Minibinder design review: 3-hydroxyacyl-CoA dehydrogenase

The target was 3-hydroxyacyl-CoA dehydrogenase from Cryobacterium roopkundense.

Target sequence: MSLAAHVHHSEQEAPLWEALGMPDPAPMARNLARCAVEALAGAREPEELARWVTDAVYHRILHRALISARARAMTGRPAGRPVIGMGSVWLCEPRPGIVEASVVVHTSKRVLAVALRIEATGTRWRASVIGVL

Starting binder sequence: MDFKKKIRKAFKKYKGNSKKVVKEITKLLKEFIKEAKGEEDAKAKLASLLVEVVRLQNENGVSMDDVSDVFPFVYRFLSQ

The predicted pose of the binder on its target:
Amino acid sequence: MSLAAHVHHSEQEAPLWEALGMPDPAPMARNLARCAVEALAGAREPEELARWVTDAVYHRILHRALISARARAMTGRPAGRPVIGMGSVWLCEPRPGIVEASVVVHTSKRVLAVALRIEATGTRWRASVIGVL
Amino acid sequence: MDFKKKIRKAFKKYKGNSKKVVKEITKLLKEFIKEAKGEEDAKAKLASLLVEVVRLQNENGVSMDDVSDVFPFVYRFLSQ
């Protein structure tokens, strides 16, 4: 059992996503955070996130991944294979159909916080904000 | 005033100056953590503040990549 990996919702009695018939957003928040960090490190194709994020988020991740790849090429460094440990996930629901989350991600270089906004789009979740801090 | 409004004002006030924006956002996040320490929903509220920071970063073209370890206090708080 990982002592650092927790999923924490806000203090509301019942999650709003349950009333909407939506699945628990926490696994998606965790998986997207991992995928985003891996994409920026060059260990994952950004296209793997495309169906789970808005076009704006996808293009921002693609742009940042290309910048990172160019920086690696200029220094002669190959794409990394980061050892990633997933930390705590914290969620709140500012309104029905909106989830705002942070995910702590441990890498060999440093610990990161990934912030996500996940929005109901019909019957599924889609991330409209992803940022690695 | 709520912290989301303070964050929005910081991005507006220091538009075009990424270093000043980052410095002010760091100050505001530290103030939030100090005031919210001990509250049961503090970390969930912090998640919402971080989302607002990222949203405004994207809207204003401000990069936080140049200031590595600017937010070590954030992940330490989130991990407690």

All structures and outcomes described here are computed predictions, unverified by experiment.

Trial 1. Incorporating A47Y+S48D+R55M+D65R into the starting binder, the first template, sharply reduced predicted affinity. No reliable pose emerged. On the binder's third helix, A47 had rested against target A101 and S102, where tyrosine may not fit, and S48 had hydrogen-bonded to target E100, which aspartate would likely repel. R55M removed a positive charge near target R117, but D65R added one in place of a salt bridge to target R64.

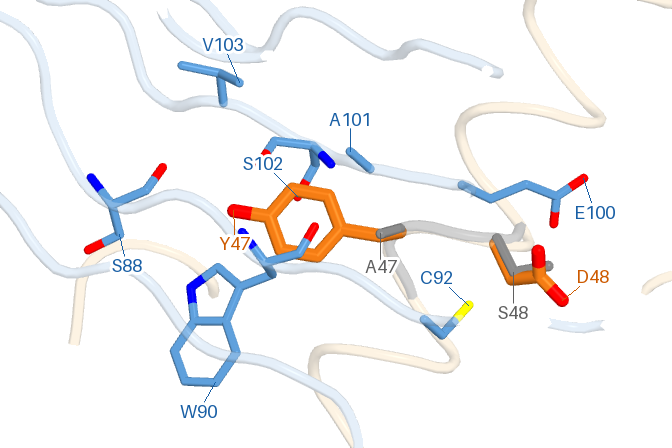
A47Y+S48D laid onto the template's pose near target A101, S102 and E100, with old side chains gray, new ones orange and target residues blue. Each close-up shows one of several predicted models, with close polar atoms joined by dashes; only those that persist from model to model count as bonds in the text.

Trial 2. Swapping in A47I+L50V gave a much weaker predicted binder. I47 reached target W90, C92 and E100 but left S102, while the shorter V50 only grazed target L133, against which leucine had packed. The salt bridges from binder K4 and D65 to target E100 and R64 also disappeared. Added bulk at one position and lost reach at the other may have unseated the helix.

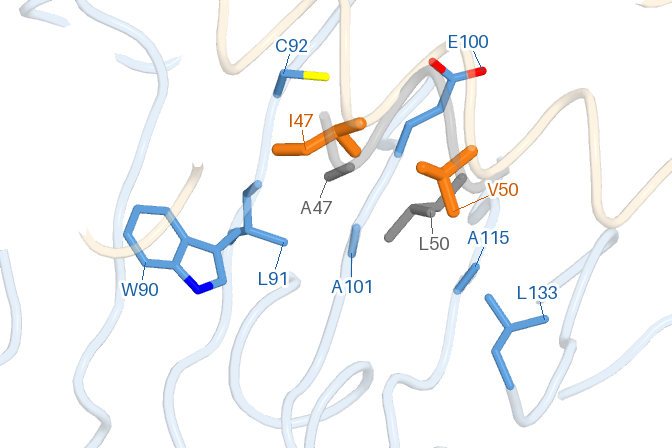
A47I+L50V with target W90, C92, E100, A101 and L133.

Trial 3. Where S48R+V51D was made, computed affinity fell steeply. The binder could not be placed with confidence. V51 had nestled among target E100, A115, L116, R117 and V129, so aspartate probably buried a charge beside an acid. Arginine might have complemented target E100, but any benefit was hidden.

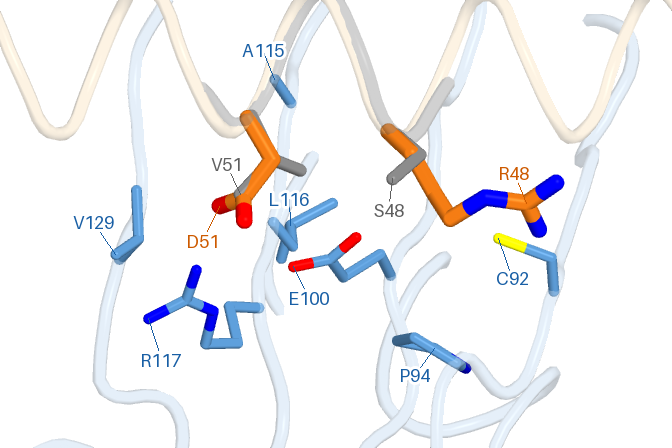
S48R+V51D laid onto the template's pose near target E100, A115, R117 and V129.

Trial 4. Modeling suggested that with V54T+R55I the binder retained about the same affinity. Threonine, shaped much like valine, kept contact with target V129 and G131 but lost L133. I55 traded a like-charge approach to target R117 for packing against V129. The effects may have been small or may have cancelled, and the template was unchanged.

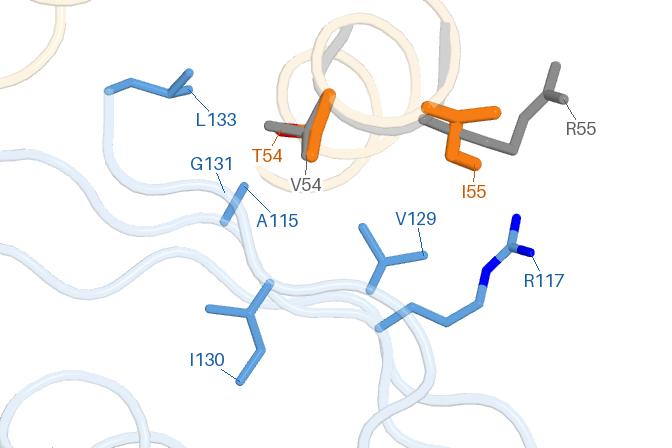
V54T+R55I with target R117, V129, G131 and L133.

Trial 5. With A47F+L50F+S68A+Y75H installed, the binder was predicted to be far inferior. The model found no dependable arrangement. Two aromatic rings may have crowded the third helix where it met target A101, S102 and L133. On the fourth helix, S68 had only brushed target R110 and Y75 had leaned on target V111, and the effects of replacing them could not be separated.

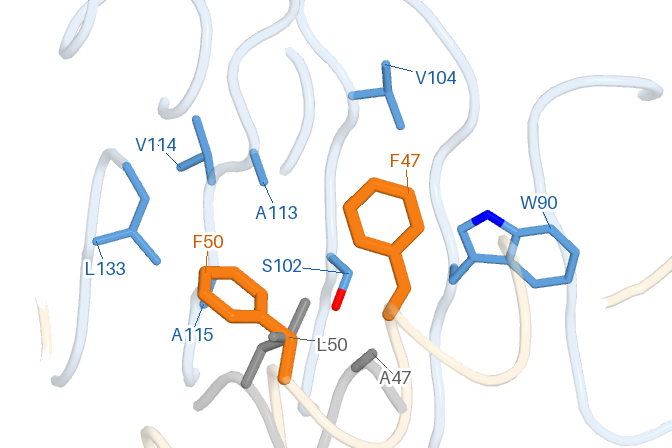
A47F+L50F with target W90, S102, A115 and L133.

Trial 6. E52V+N58Q seemed not to matter for predicted binding, and the template stayed. V52 gave up a faint contact with target R117. The longer Q58 still lay against target R60 and added a hydrogen bond to the backbone of target I130. Elsewhere, binder A47 gained target W90 while binder V51 lost target V129, so the new bond was part of a mixed exchange.

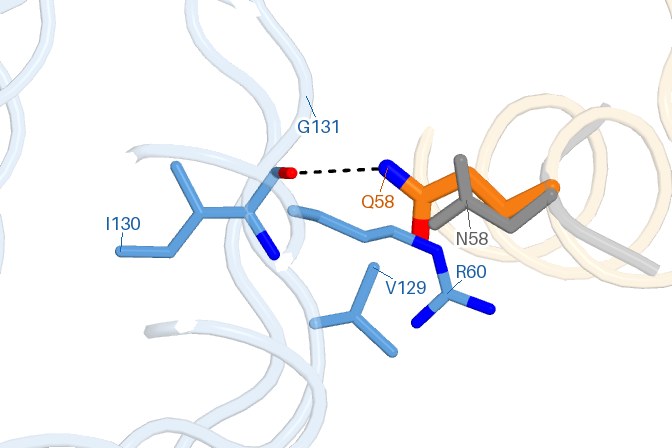
N58Q with target R60, V129, I130 and G131.

Trial 7. Incorporating D2T+Y75T boosted predicted affinity, and this variant became the template. Binder position 2 had no lasting target contact before or after. Y75 had packed only on target V111, whereas T75 also met L112 and A113. The compact threonine plausibly let the fourth helix settle closer to that strand, although neither replacement was tested alone.

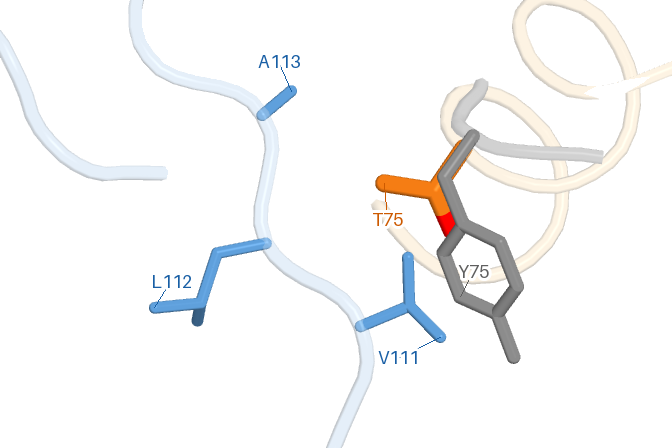
Y75T with target V111, L112 and A113.

Trial 8. Swapping in L50A+V51P left a far weaker binder in the model. No trustworthy pose was found. Alanine probably could not reach target L133 as leucine had. Proline, which lacks the backbone NH needed within a helix, may have distorted the very turn that faced target A115, L116 and R117.

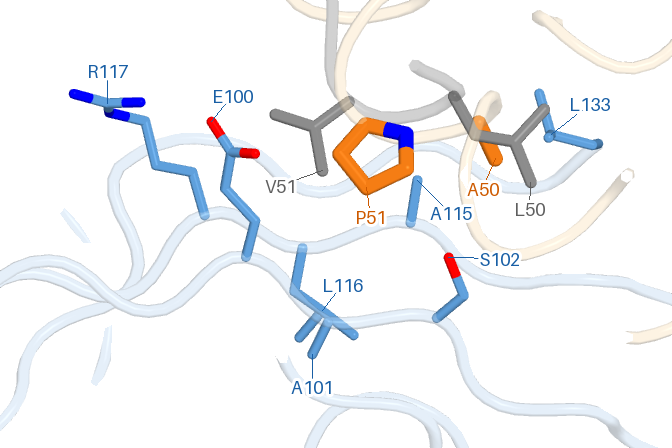
L50A+V51P with target E100, A115, L116, R117 and L133.

Trial 9. Where D41F+L78K was made, predicted affinity dropped. Binder loop residue 41 lost only a glancing contact with target S10. L78, however, had packed on target W90 and V104 and made a backbone hydrogen bond to W90, and lysine kept none of this. Binder T75 also lost target L112 and A113, suggesting that a charge facing this hydrophobic patch loosened the end of the fourth helix.

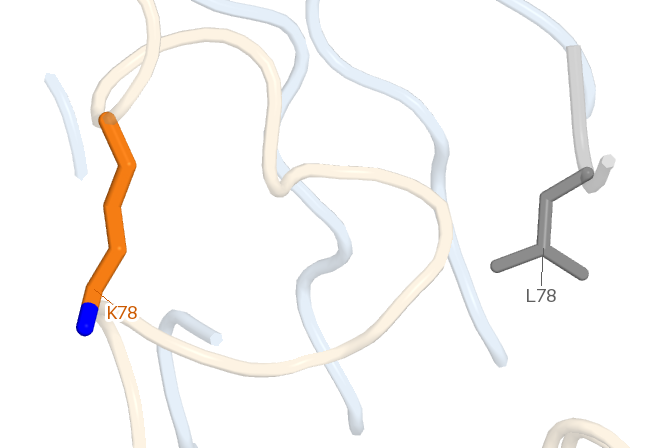
L78K, with the old binder laid onto the new pose and no target residue close enough to be drawn.

Trial 10. Modeling suggested that S48E+V51A cost the binder a great deal of affinity. E48 touched target C92 but replaced the hydrogen bond to target E100 with a like-charge encounter. A51 kept only target E100, abandoning A115, L116, R117 and V129, and binder K4 lost its salt bridge. Repulsion and an underfilled site were both plausible causes.

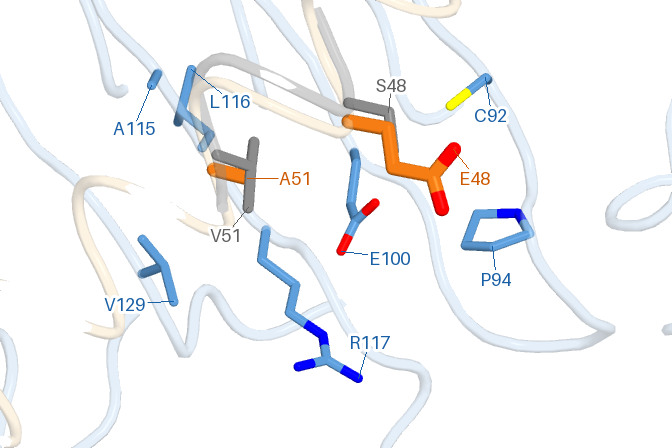
S48E+V51A with target C92, E100, A115, R117 and V129.

Trial 11. With V51E+F71I installed, the binder's computed affinity was far lower. Its placement became uncertain. Glutamate put an acid into the snug site beside target E100, as aspartate had in trial 3, and nearby target R117 apparently did not compensate. Losing the F71 ring, which had covered target L133 from the fourth helix, may have added to the cost.

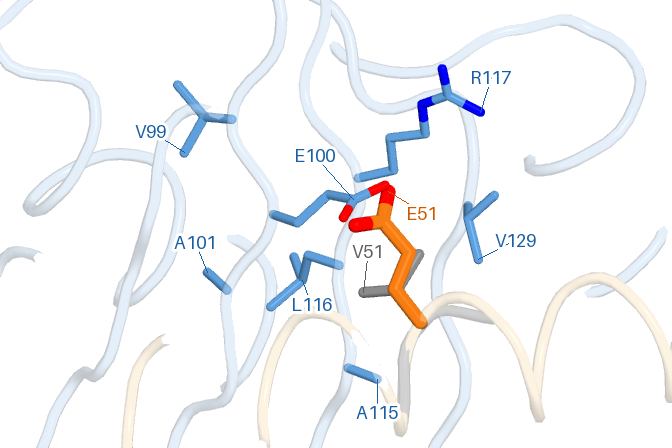
V51E laid onto the template's pose near target E100, A115, L116 and R117.

Trial 12. A44S+N58Q appeared to leave predicted binding about level, so the template was kept. A44 had only skimmed target W90, L91 and C92, whereas the serine hydroxyl bonded to the L91 backbone. Q58 hydrogen-bonded to target R60 and the I130 backbone. These gains may have been offset as binder V51, F71 and L78 lost packing on target V129, L133 and V104, respectively.

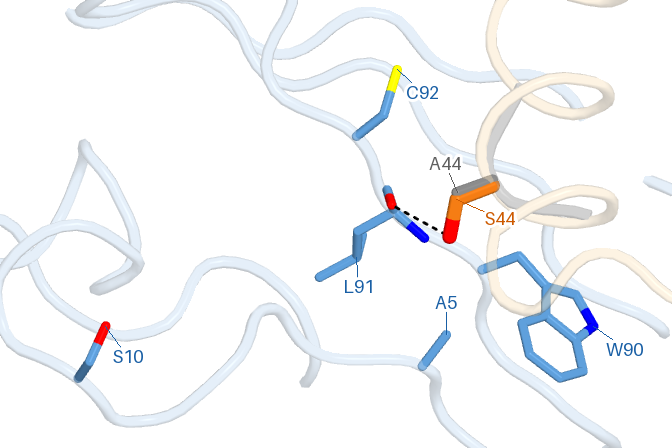
A44S with target W90, L91 and C92.

Trial 13. Incorporating D41E+K43R+S48R+L50R greatly reduced expected affinity. No convincing complex formed. D41E and K43R conserved charge near target S10 and W90. The other two were harsher: S48R removed the small hydroxyl partner of target E100, and L50R brought a long, charged side chain to hydrophobic target L133. These seemed the likelier causes.

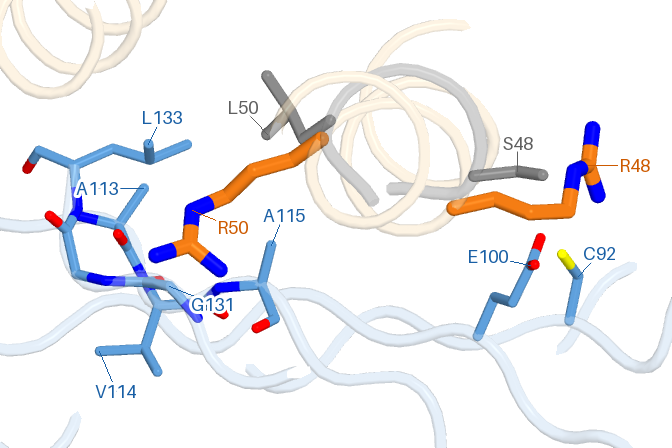
S48R+L50R laid onto the template's pose near target C92, E100, A115 and L133.

Trial 14. Swapping in A44S+N58Q+P72I+S79A produced a stronger predicted binder, which became the template. S44 and Q58 repeated their hydrogen bonds from trial 12, so the difference lay in adding P72I+S79A. Yet I72 only grazed target R110, and A79 only grazed target V104 and V111, too little to explain the gain. Removing a proline and adding helix-favoring alanine may have steadied the fourth helix. Binder E52 also gained a salt bridge to target R117, while approaching like-charged E100.

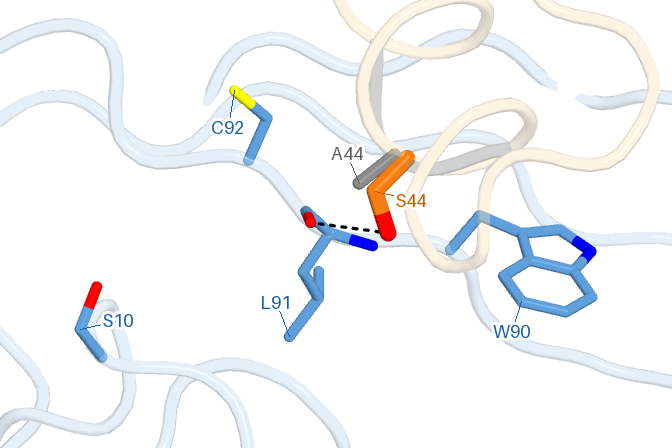
A44S with target S10, W90, L91 and C92.

Trial 15. Where K43H+V51N+E52D+Q58E was made, modeled affinity plunged. The pose could not be resolved. Asparagine put a polar group in the site that V51 had filled, so even an uncharged replacement there may be costly. The shorter D52 might have missed target R117, E58 lacked the amide donor for the target I130 backbone, and H43 altered the side chain lying on target W90.

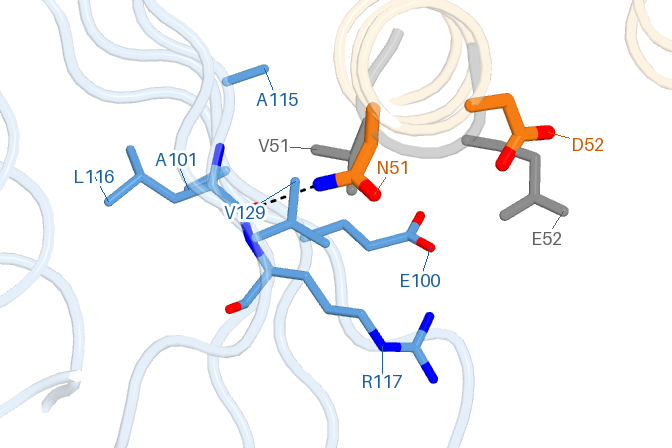
V51N+E52D laid onto the template's pose near target E100, A115, R117 and V129.

Trial 16. Modeling suggested that affinity was roughly preserved upon K43L+A79N, and the template stood. Leucine packed on target W90 as lysine had, implying that a charge was unnecessary there. N79 packed on target V104 and V111 and hydrogen-bonded to H106, while binder A47 lost target A101. The added contacts brought no evident advantage.

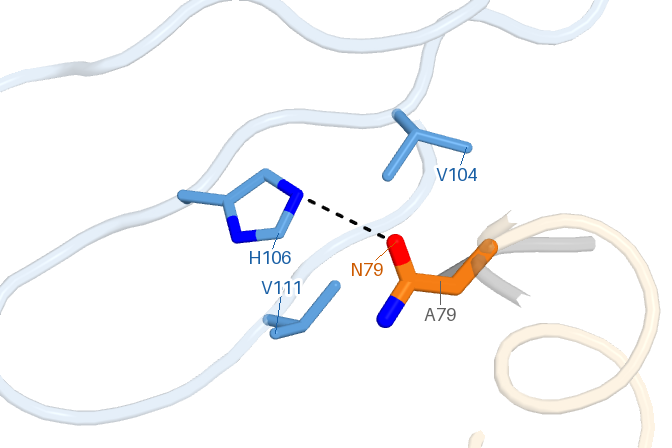
A79N with target V104, H106 and V111.

Trial 17. With K43Q+S44D+R55K+L78V installed, the predicted binder was much poorer and was not adopted. Q43 still met target W90, D44 still bonded to the target L91 backbone, K55 stayed near target R117 and V129, and V78 kept the backbone bond to target W90. Binder E52 lost its salt bridge and binder S48 lost target C92, but the contacts did not fully explain so large a drop.

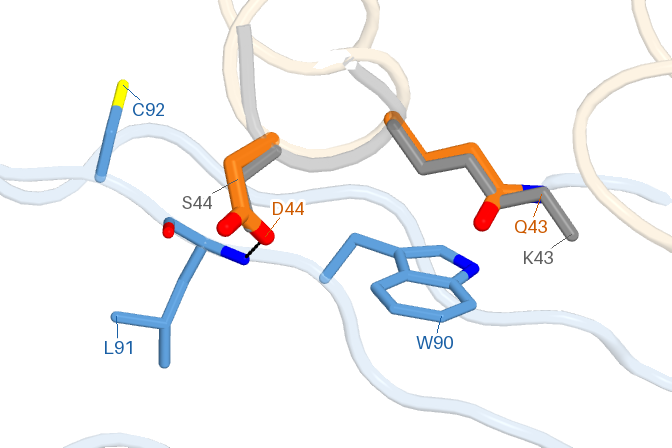
K43Q+S44D with target W90, L91 and C92.

The best design was the trial 14 template, carrying D2T+A44S+N58Q+P72I+Y75T+S79A. It had a confidently modeled interface and was predicted to bind far better than the starting binder.

Final binder sequence: MTFKKKIRKAFKKYKGNSKKVVKEITKLLKEFIKEAKGEEDAKSKLASLLVEVVRLQQENGVSMDDVSDVFIFVTRFLAQ

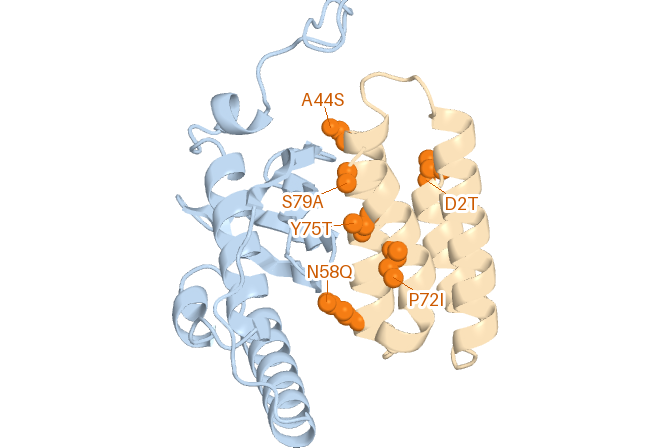
The whole final complex, with the target pale blue, the binder pale orange and side chains that differ from the start as orange spheres.

For this target, the predictions favor a third helix lying closely against the target's strands. That means a small residue at binder position 47 over target A101 and S102, serine at 48 for target E100, leucine at 50 for target L133, and valine at 51 among target A115, L116, R117 and V129. Every variant that changed any of these four fared far worse, although none was changed alone. The likely hazards are bulk at 47, a charge at 48, a shorter, bulkier or charged side chain at 50, and a smaller, polar or helix-breaking residue at 51.

On the fourth helix, the predictions favor keeping F71 against target L133, a compact threonine at 75 along target V111 to A113, and leucine rather than lysine at 78 near target W90. Replacing P72 and S79 together with isoleucine and alanine also helped in the model.

The edges appeared more forgiving, accepting leucine at binder position 43, threonine at 54, isoleucine at 55 and asparagine at 79 in paired replacements. The best design kept salt bridges from binder K4 and E52 to target E100 and R117, and hydrogen bonds from binder S44 and Q58 to the target backbone. Those two hydrogen bonds alone did not raise predicted affinity, so the predictions favor securing the close helical fit before adding polar contacts.